# Shaping a nanobody against an Mrr-like N-terminal domain

The target is a restriction system protein Mrr-like N-terminal domain-containing protein from Rhodobacterales, possibly just one domain of it.

Target sequence: MIYREDQIRIEALIELSNSKSGTLTTTQLIELLEDRLAPNGKDAKIVDGRSDTYFSQKVRNLVSHRDQGLGLANQGLAIYNSEDESWTITEKGRNSIST

Starting nanobody (VHH): QVQLVESGGGLVQAGGSLRLSCAASGITSNIVYMGWYRQAPGKERELVAGIYANIDLTYYADSVKGRFTISRDNAKNTVYLQMNSLKPEDTAVYYCAALRLEYPLEEYWGQGTQVTVSS

The two are predicted to dock like this:
Amino acid sequence: MIYREDQIRIEALIELSNSKSGTLTTTQLIELLEDRLAPNGKDAKIVDGRSDTYFSQKVRNLVSHRDQGLGLANQGLAIYNSEDESWTITEKGRNSIST
Amino acid sequence: QVQLVESGGGLVQAGGSLRLSCAASGITSNIVYMGWYRQAPGKERELVAGIYANIDLTYYADSVKGRFTISRDNAKNTVYLQMNSLKPEDTAVYYCAALRLEYPLEEYWGQGTQVTVSS
Repeated sequence: MIYREDQIRIEALIELSNSKSGTLTTTQLIELLEDRLAPNGKDAKIVDGRSDTYFSQKVRNLVSHRDQGLGLANQGLAIYNSEDESWTITEKGRNSIST
Repeated sequence: QVQLVESGGGLVQAGGSLRLSCAASGITSNIVYMGWYRQAPGKERELVAGIYANIDLTYYADSVKGRFTISRDNAKNTVYLQMNSLKPEDTAVYYCAALRLEYPLEEYWGQGTQVTVSS
């Protein structure tokens, strides 16, 4: 399946909420999302001149886009720590996907 | 399954207003997010506004901030887009989308409603 960034953003909140600490590195997040979402087609292809798939690049784009628009940090749903390259979900983030 | 039905599109003069509605039916429990997207001819579909079902959190594209307002009526499973001060650049097919919390998320789209703003 091909995934858009807005879908991946909410899927990432789900993984963070399900983690013990509420914290995952970007690499851990990519692994968990790839395992659960099983991307295929173009999303599974390696990006030209890179070592990432198109899917993993979309997960990394959550970091680049974090401070604007629907970005997780901009919306107060998760905090990014650039030193650890990790995301930590906020209480607001947990509530956004609570039912 | 979830079905989304948009309504409220039409032809309006620049400076005018329209209100779009998106009614969700079927298995609507666990919808966590709904959004309005638009696509003009020859352009990519873009997010216009979004709203979370369970927290008071909305988003607007820069091009519509201050003119458009998204709102929800959870009792009716309906999301609205109030569009004021419309410009010819707002001309597009407007689509409603919903994300239902499953593993993985389930995504649903309406068929779209045409909005045409004449100068």

Residues are numbered sequentially along each chain, without an antibody numbering scheme. All structures and binding effects described here come from computational prediction, and none from a laboratory test.

The site includes a target helix bearing Asp6, Gln7, Ile10, Glu11, Ile14 and Glu15, with Arg4 just before it. Around it lie the target's Arg36 and Leu37, a patch formed by Leu70, Gln75 and Leu77, and the C-terminal stretch from Lys92 to Thr99. Every substitution below is in the binder.

## Round 1: Tyr33Phe + Tyr52Leu

Tyr33 in CDR1 rests on target Ile10, while Tyr52 in CDR2 lies against target Ser96. The predicted affinity is an improvement over the starting design, and this variant becomes the running best.

Phe33 keeps the Ile10 contact, whereas Leu52 only grazes target Ile10, Leu77 and Ser96. Binder Tyr37 and Asn54 gain hydrogen bonds to target Arg4 and the Ser96 backbone, respectively, though some packing elsewhere is lost. Removing a hydroxyl beside nonpolar Ile10 may help, but neither substitution can take the credit alone.

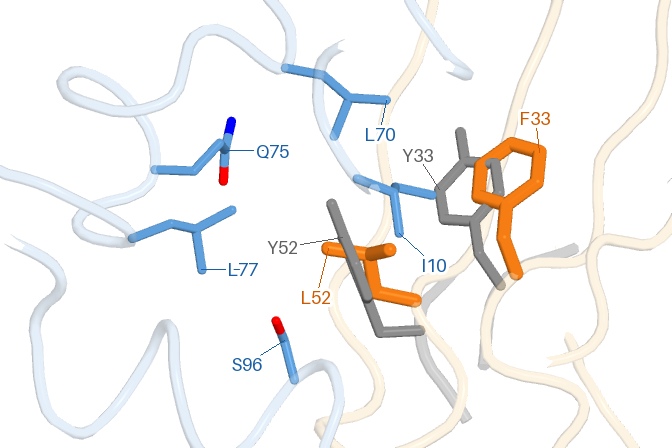
Tyr33Phe and Tyr52Leu near target Ile10, Leu77 and Ser96, with old side chains in gray, new ones in orange and target residues in blue. Only one of the repeated predictions is pictured each time, with dashes for its possible hydrogen bonds; some don't hold up in repeat predictions, and the text doesn't count them.

## Round 2: Leu101Tyr + Glu107Thr

In CDR3, Leu101 touches target Ile14, and Glu107 forms a salt bridge with target Arg4 and a hydrogen bond to Gln7. Relative to the running best, the pair seems to disfavor complex formation in the model, and it is dropped.

Tyr101 contacts target Ile14 and Thr99. Thr107 keeps the Gln7 bond but, being uncharged, cannot form the salt bridge, and binder Tyr37 also loses its bond to Arg4. Leaving that arginine without these partners is a plausible cause, although the substitutions are not separated.

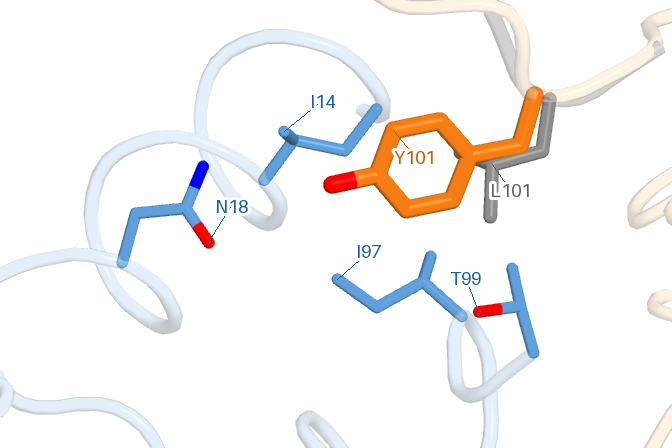
Leu101Tyr beside target Ile14, Asn18, Ile97 and Thr99.

## Round 3: Ala53Ile

Ala53 sits in CDR2 and makes no consistent contact with the target. The substitution is predicted to boost affinity and is carried forward.

Ile53 has no lasting target contact either, so the contacts do not explain the gain. A branched side chain might restrain the loop, but that is conjecture.

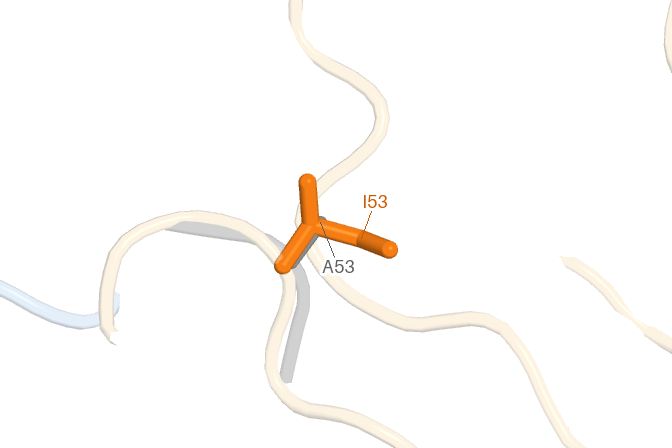
Ala53Ile, with no target residue close enough to be drawn.

## Round 4: Leu101Arg

Leu101 now lies against target Ile14 and Thr99. The model suggests that arginine may make the binder more potent at binding the target, and Arg101 joins the running best.

Arg101 keeps those contacts, reaches target Ile97 and hydrogen-bonds to its backbone. Binder Val32 also settles against Ile97, and Asn54 bonds to the backbone of target Asn95. Arginine probably suits this arrangement because its hydrocarbon stem can cover nonpolar surface while its tip donates a hydrogen bond.

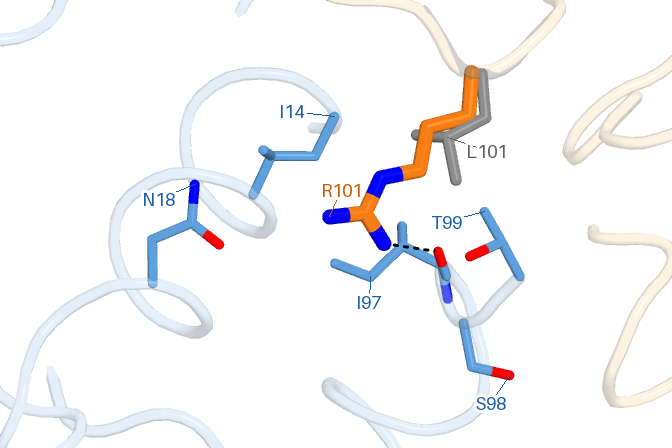
Leu101Arg beside target Ile14, Ile97, Ser98 and Thr99.

## Round 5: Val32Ile + Leu52Tyr + Tyr59Ile + Arg101Tyr

Val32 in CDR1 touches target Ile97. In CDR2, Leu52 skims target Ile10, Leu77 and Ser96, and Tyr59 covers Gly69 and Leu70. Arg101 contacts target Ile14, Ile97 and Thr99. Predicted affinity improves greatly, and all four substitutions are kept.

The restored Tyr52 fits against target Ile10, Leu13, Leu77 and Ser96, a broader footprint than it had at the start. Ile59 meets target Leu70 and Gln75, Ile32 stays on Ile97, and Tyr101 retains Ile14 and Thr99 while giving up Ile97. Binder Leu47 gains contact with target Asp6 and Leu70, and binder Leu57 with Leu77, though Asn54 loses its bonds to the Ser96 and Ser98 backbone. Fuller nonpolar packing likely outweighs the lost hydrogen bonds, but the gain belongs to the set.

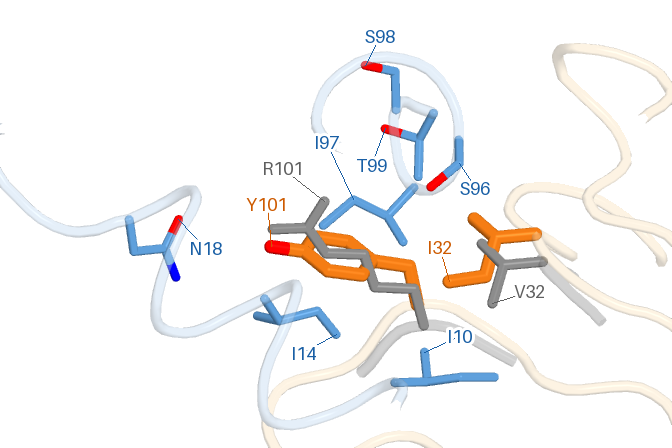
Val32Ile and Arg101Tyr near target Ile10, Ile14, Ile97 and Thr99.

## Round 6: Leu105Ile

Leu105 in CDR3 nestles against target Ile10, Glu11 and Ile14, with a backbone hydrogen bond to Glu11. Make this substitution and predicted binding stays about where it is, so the running best keeps leucine.

Ile105 reproduces those interactions, although binder Phe33 and Tyr52 ease off target Ile10. The isomers have the same size and nonpolar character, and the backbone bond needs no particular side chain, which probably explains the tolerance.

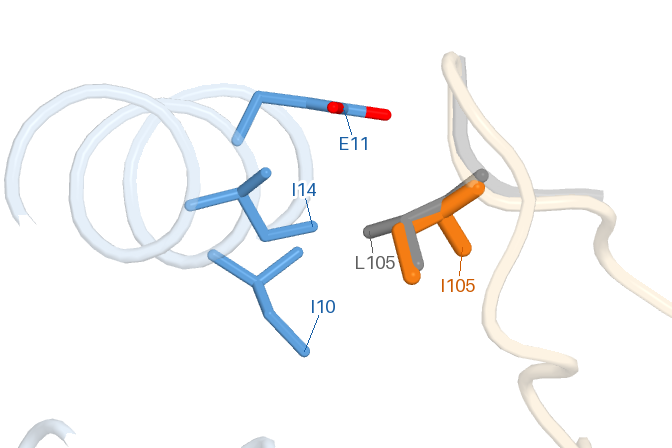
Leu105Ile against target Ile10, Glu11 and Ile14.

## Round 7: Ile32Val + Phe33Tyr

These CDR1 neighbors rest on target Ile97 and Ile10, respectively. Computed affinity shows a steep decline from the running best, and both substitutions are discarded.

Val32 only brushes the target from Ser96 to Thr99, while Tyr33 still touches Ile10. Binder Leu99 gains contact with Ile10, but binder Ile55 loses target Lys92 and Ala61 loses Leu70. A smaller residue at 32, a poorly accommodated hydroxyl at 33, or both could be unsettling the fit.

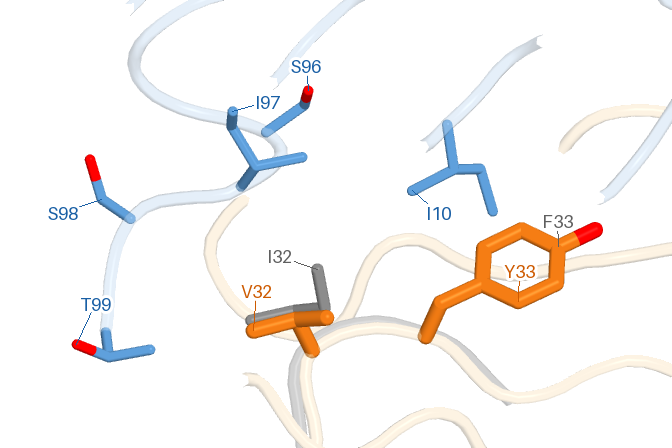
Ile32Val and Phe33Tyr near target Ile10 and Ser96 through Thr99.

## Round 8: Tyr52Phe + Asn54Gly

In CDR2, Tyr52 contacts target Ile10, Leu13, Leu77 and Ser96, and Asn54 hydrogen-bonds to the Asn95 backbone. In the model, the pair seems to leave complex formation essentially unaffected, and the running best stands.

Phe52 keeps all but Leu13, Gly54 has no persistent contact, and binder Ile55 slips off target Lys92. The ring at 52 appears to matter more than its hydroxyl, and the Asn54 bond looks dispensable, unless the two changes offset each other.

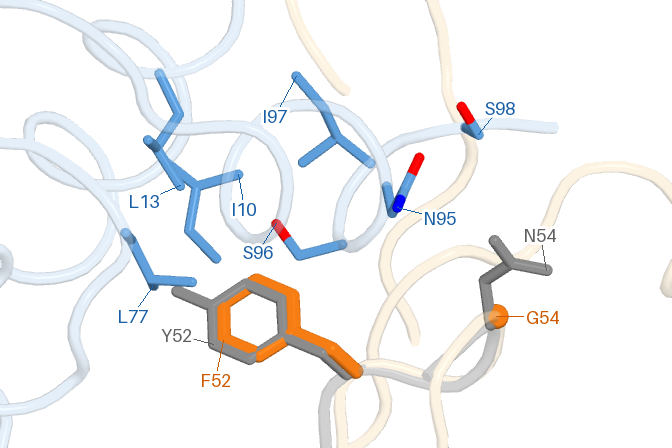
Tyr52Phe and Asn54Gly near target Ile10, Leu13, Leu77, Asn95 and Ser96.

## Round 9: Tyr52Leu + Asn54Tyr

The starting point is again Tyr52 on the patch around target Leu77 and Asn54 bonded to the target Asn95 backbone. This pair is predicted to compromise affinity severely and is not kept.

Leu52 holds only target Ser96, while Tyr54 spreads along Ser96 to Thr99. Binder Asn30, Leu57 and Ala61 lose target Thr99, Leu77 and Leu70, respectively. Leucine may underfill the patch, or the bulky Tyr54 may push the binder out of position. Leu52 was part of the predicted gain in round 1, so any cost it carries may depend on its neighbors.

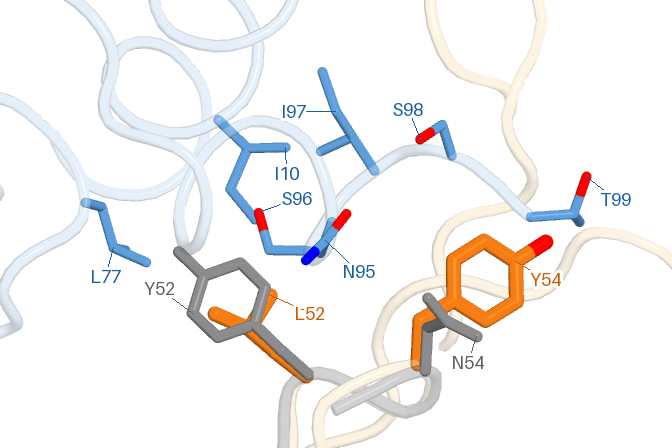
Tyr52Leu and Asn54Tyr near target Ile10, Leu77 and Asn95 through Thr99.

## Round 10: Thr58Asp

Thr58 in CDR2 makes only glancing contact with target Gln75. Aspartate is expected to leave the binder about equally potent at binding, so threonine stays.

Asp58 is just as marginal to Gln75. The position is probably too peripheral for the added charge to matter.

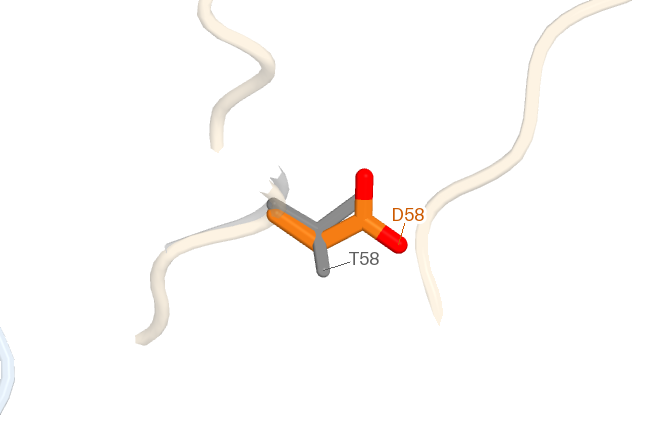
Thr58Asp, with no target residue near enough to appear.

## Round 11: Ile32Val

Ile32 leans on target Ile97, and this time it changes alone. Predicted affinity is maintained, and the running best is unchanged.

Val32 still reaches Ile97, and binder Tyr101 now touches it too. Since valine alone is tolerated, the large drop in round 7 points to Phe33Tyr, either by itself or in combination with Val32.

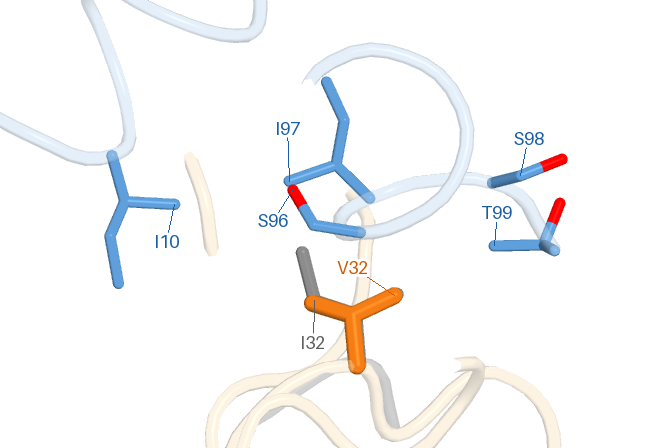
Ile32Val beside target Ile10, Ser96, Ile97 and Thr99.

## Round 12: Phe33Arg + Leu99Ser + Tyr103Phe + Glu107Leu

Phe33 sits on target Ile10, which Leu99 in CDR3 just brushes. Tyr103 lies against target Ile14, Glu15 and Arg36 and hydrogen-bonds to Glu15 and Arg36. Glu107 pairs with target Arg4 and bonds to Gln7, close to the like-charged Asp6. With these substitutions, predicted binding goes down sharply, and none is retained.

The model cannot place this variant reliably, so there are no new contacts to read. Chemically, the set brings charged and polar groups toward Ile10 and removes the groups that bond to target Arg4, Gln7, Glu15 and Arg36. Any of these could contribute.

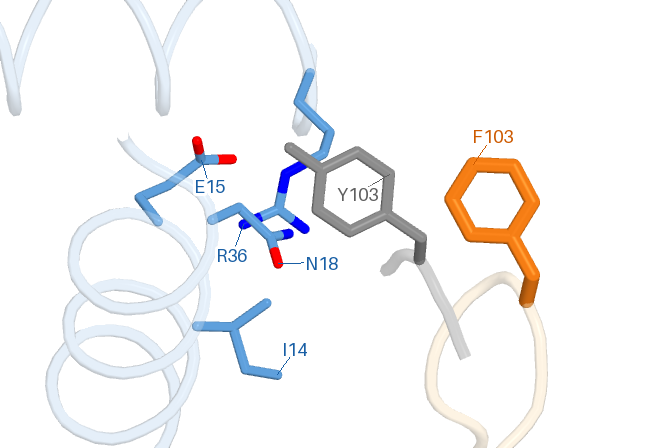
Tyr103Phe near target Ile14, Glu15 and Arg36, with the variant laid onto the earlier design's pose.

## Round 13: Tyr101Arg + Leu105Asn

Tyr101 covers target Ile14 and Thr99, while Leu105 contacts Ile10, Glu11 and Ile14. Computed affinity shows no real departure from the running best, which stays in place.

Arg101 keeps the packing and again bonds to the target Ile97 backbone. Asn105 hydrogen-bonds to target Glu11 but loses leucine's nonpolar contacts. Binder Leu99 moves onto Ile10, while Tyr103 loses Ile14 and its bonds to Glu15 and Arg36. The gains may balance the losses, so neither substitution is shown to be neutral alone.

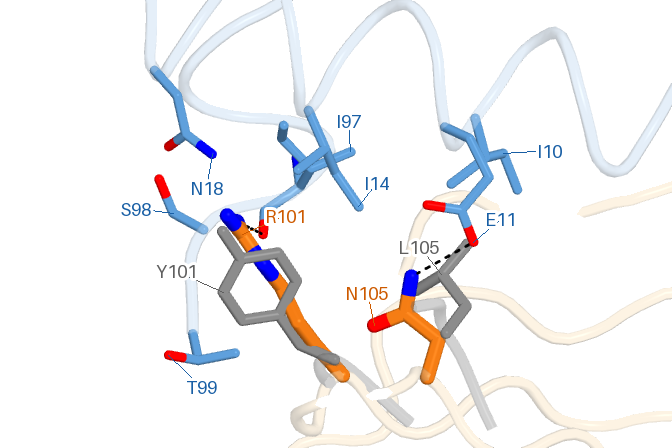
Tyr101Arg and Leu105Asn near target Ile10, Glu11, Ile14, Ile97 and Thr99.

## Round 14: Phe33Trp

The ring of Phe33 lies against target Ile10. Relative to the running best, tryptophan seems to disfavor the modelled complex, and phenylalanine stays.

Trp33 still touches Ile10, binder Leu99 joins it, and Asn54 gains a hydrogen bond to target Ser98. These contacts do not explain the decline. One possibility, consistent with the tyrosine results, is that this spot poorly accommodates a ring larger or more polar than phenylalanine's.

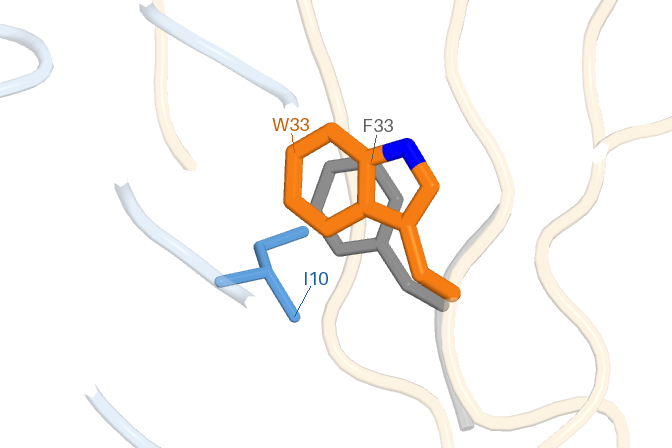
Phe33Trp against target Ile10.

## Round 15: Asn54Asp + Pro104Leu

Asn54 bonds to the backbone of target Asn95, and Pro104 in CDR3 touches target Leu37. The pair is predicted to compromise affinity heavily and is set aside.

No dependable binding pose emerges. Glycine was tolerated at 54 in round 8, so a lost hydrogen bond alone is an unlikely explanation. A negative charge near the target's backbone carbonyls could be unfavorable, or CDR3 may need proline's rigidity to hold its shape.

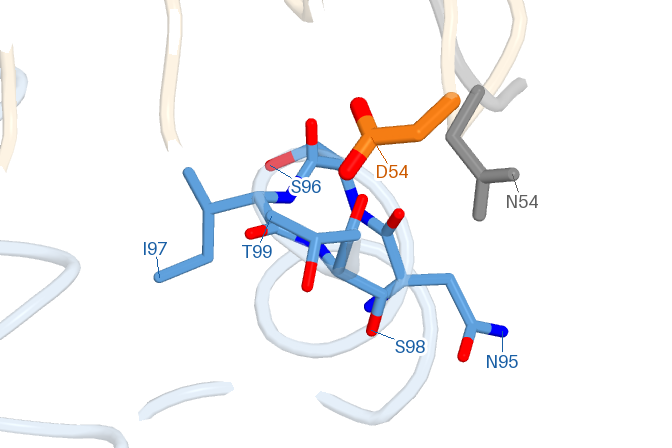
Asn54Asp near target Asn95 through Thr99, with the variant laid onto the earlier design's pose.

## Round 16: Tyr101Leu

Tyr101 rests on target Ile14 and Thr99. The model suggests that leucine leaves the binder about as potent at binding as the running best, so tyrosine remains.

Leu101 keeps Ile14 and loses Thr99, while binder Asn54 gains contact with target Ser98. Leucine, arginine and tyrosine all cover Ile14, which may be this position's main job. The result also suggests that tyrosine's ring is not essential to the gain in round 5.

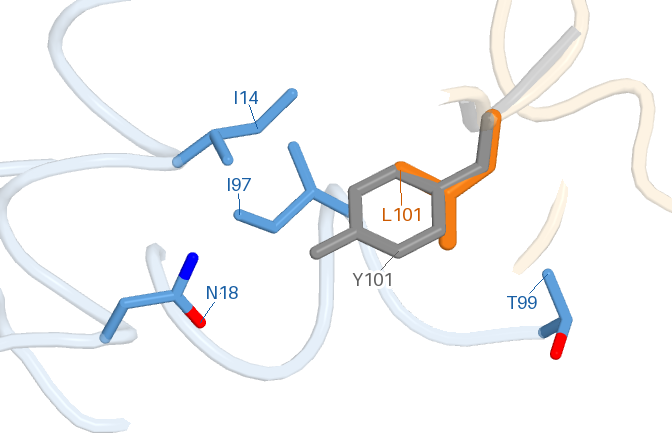
Tyr101Leu beside target Ile14, Asn18, Ile97 and Thr99.

## What this target wants from a binder

The best design overall is the one from round 5, which differs from the start by Val32Ile + Tyr33Phe + Ala53Ile + Tyr59Ile + Leu101Tyr. Its interface is modelled with confidence, and it is predicted to bind far better than the starting nanobody.

Final sequence: QVQLVESGGGLVQAGGSLRLSCAASGITSNIIFMGWYRQAPGKERELVAGIYINIDLTIYADSVKGRFTISRDNAKNTVYLQMNSLKPEDTAVYYCAALRYEYPLEEYWGQGTQVTVSS

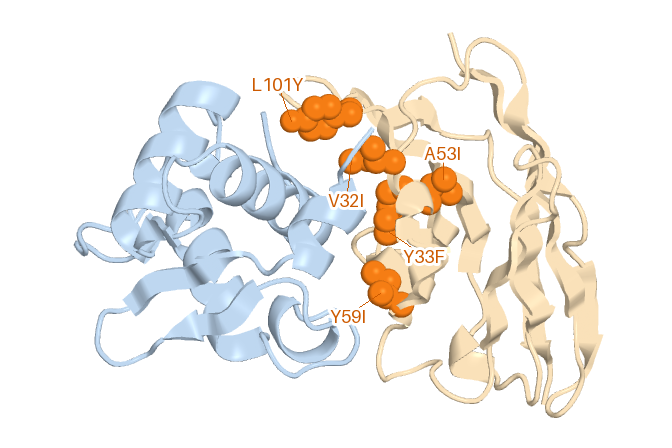
The whole final complex, with the target in pale blue, the binder in pale orange and side chains that differ from the start as orange spheres.

The predictions favor nonpolar coverage of target Ile10, Ile14, Leu70, Leu77 and Ile97. On the binder, that means phenylalanine at 33, an aromatic ring at 52, and isoleucine or valine at 32. Ile59, which arrived as part of a set, joins Leu47 on target Leu70. Position 101 accepts several side chains that cover target Ile14, and 105 takes leucine or isoleucine equally well. Isoleucine is favored over alanine at 53 despite making no steady contact.

Around this core, the predictions support keeping binder Glu107 opposite target Arg4 and Gln7, Tyr103 by Glu15 and Arg36, and Pro104 on Leu37, though none was changed in isolation.

The clearest thing to avoid is tryptophan at 33, with tyrosine also suspect. Arginine at 33, tyrosine or aspartate at 54, and uncharged residues at 107 appear only in combinations predicted to bind worse, so they deserve caution without individual blame.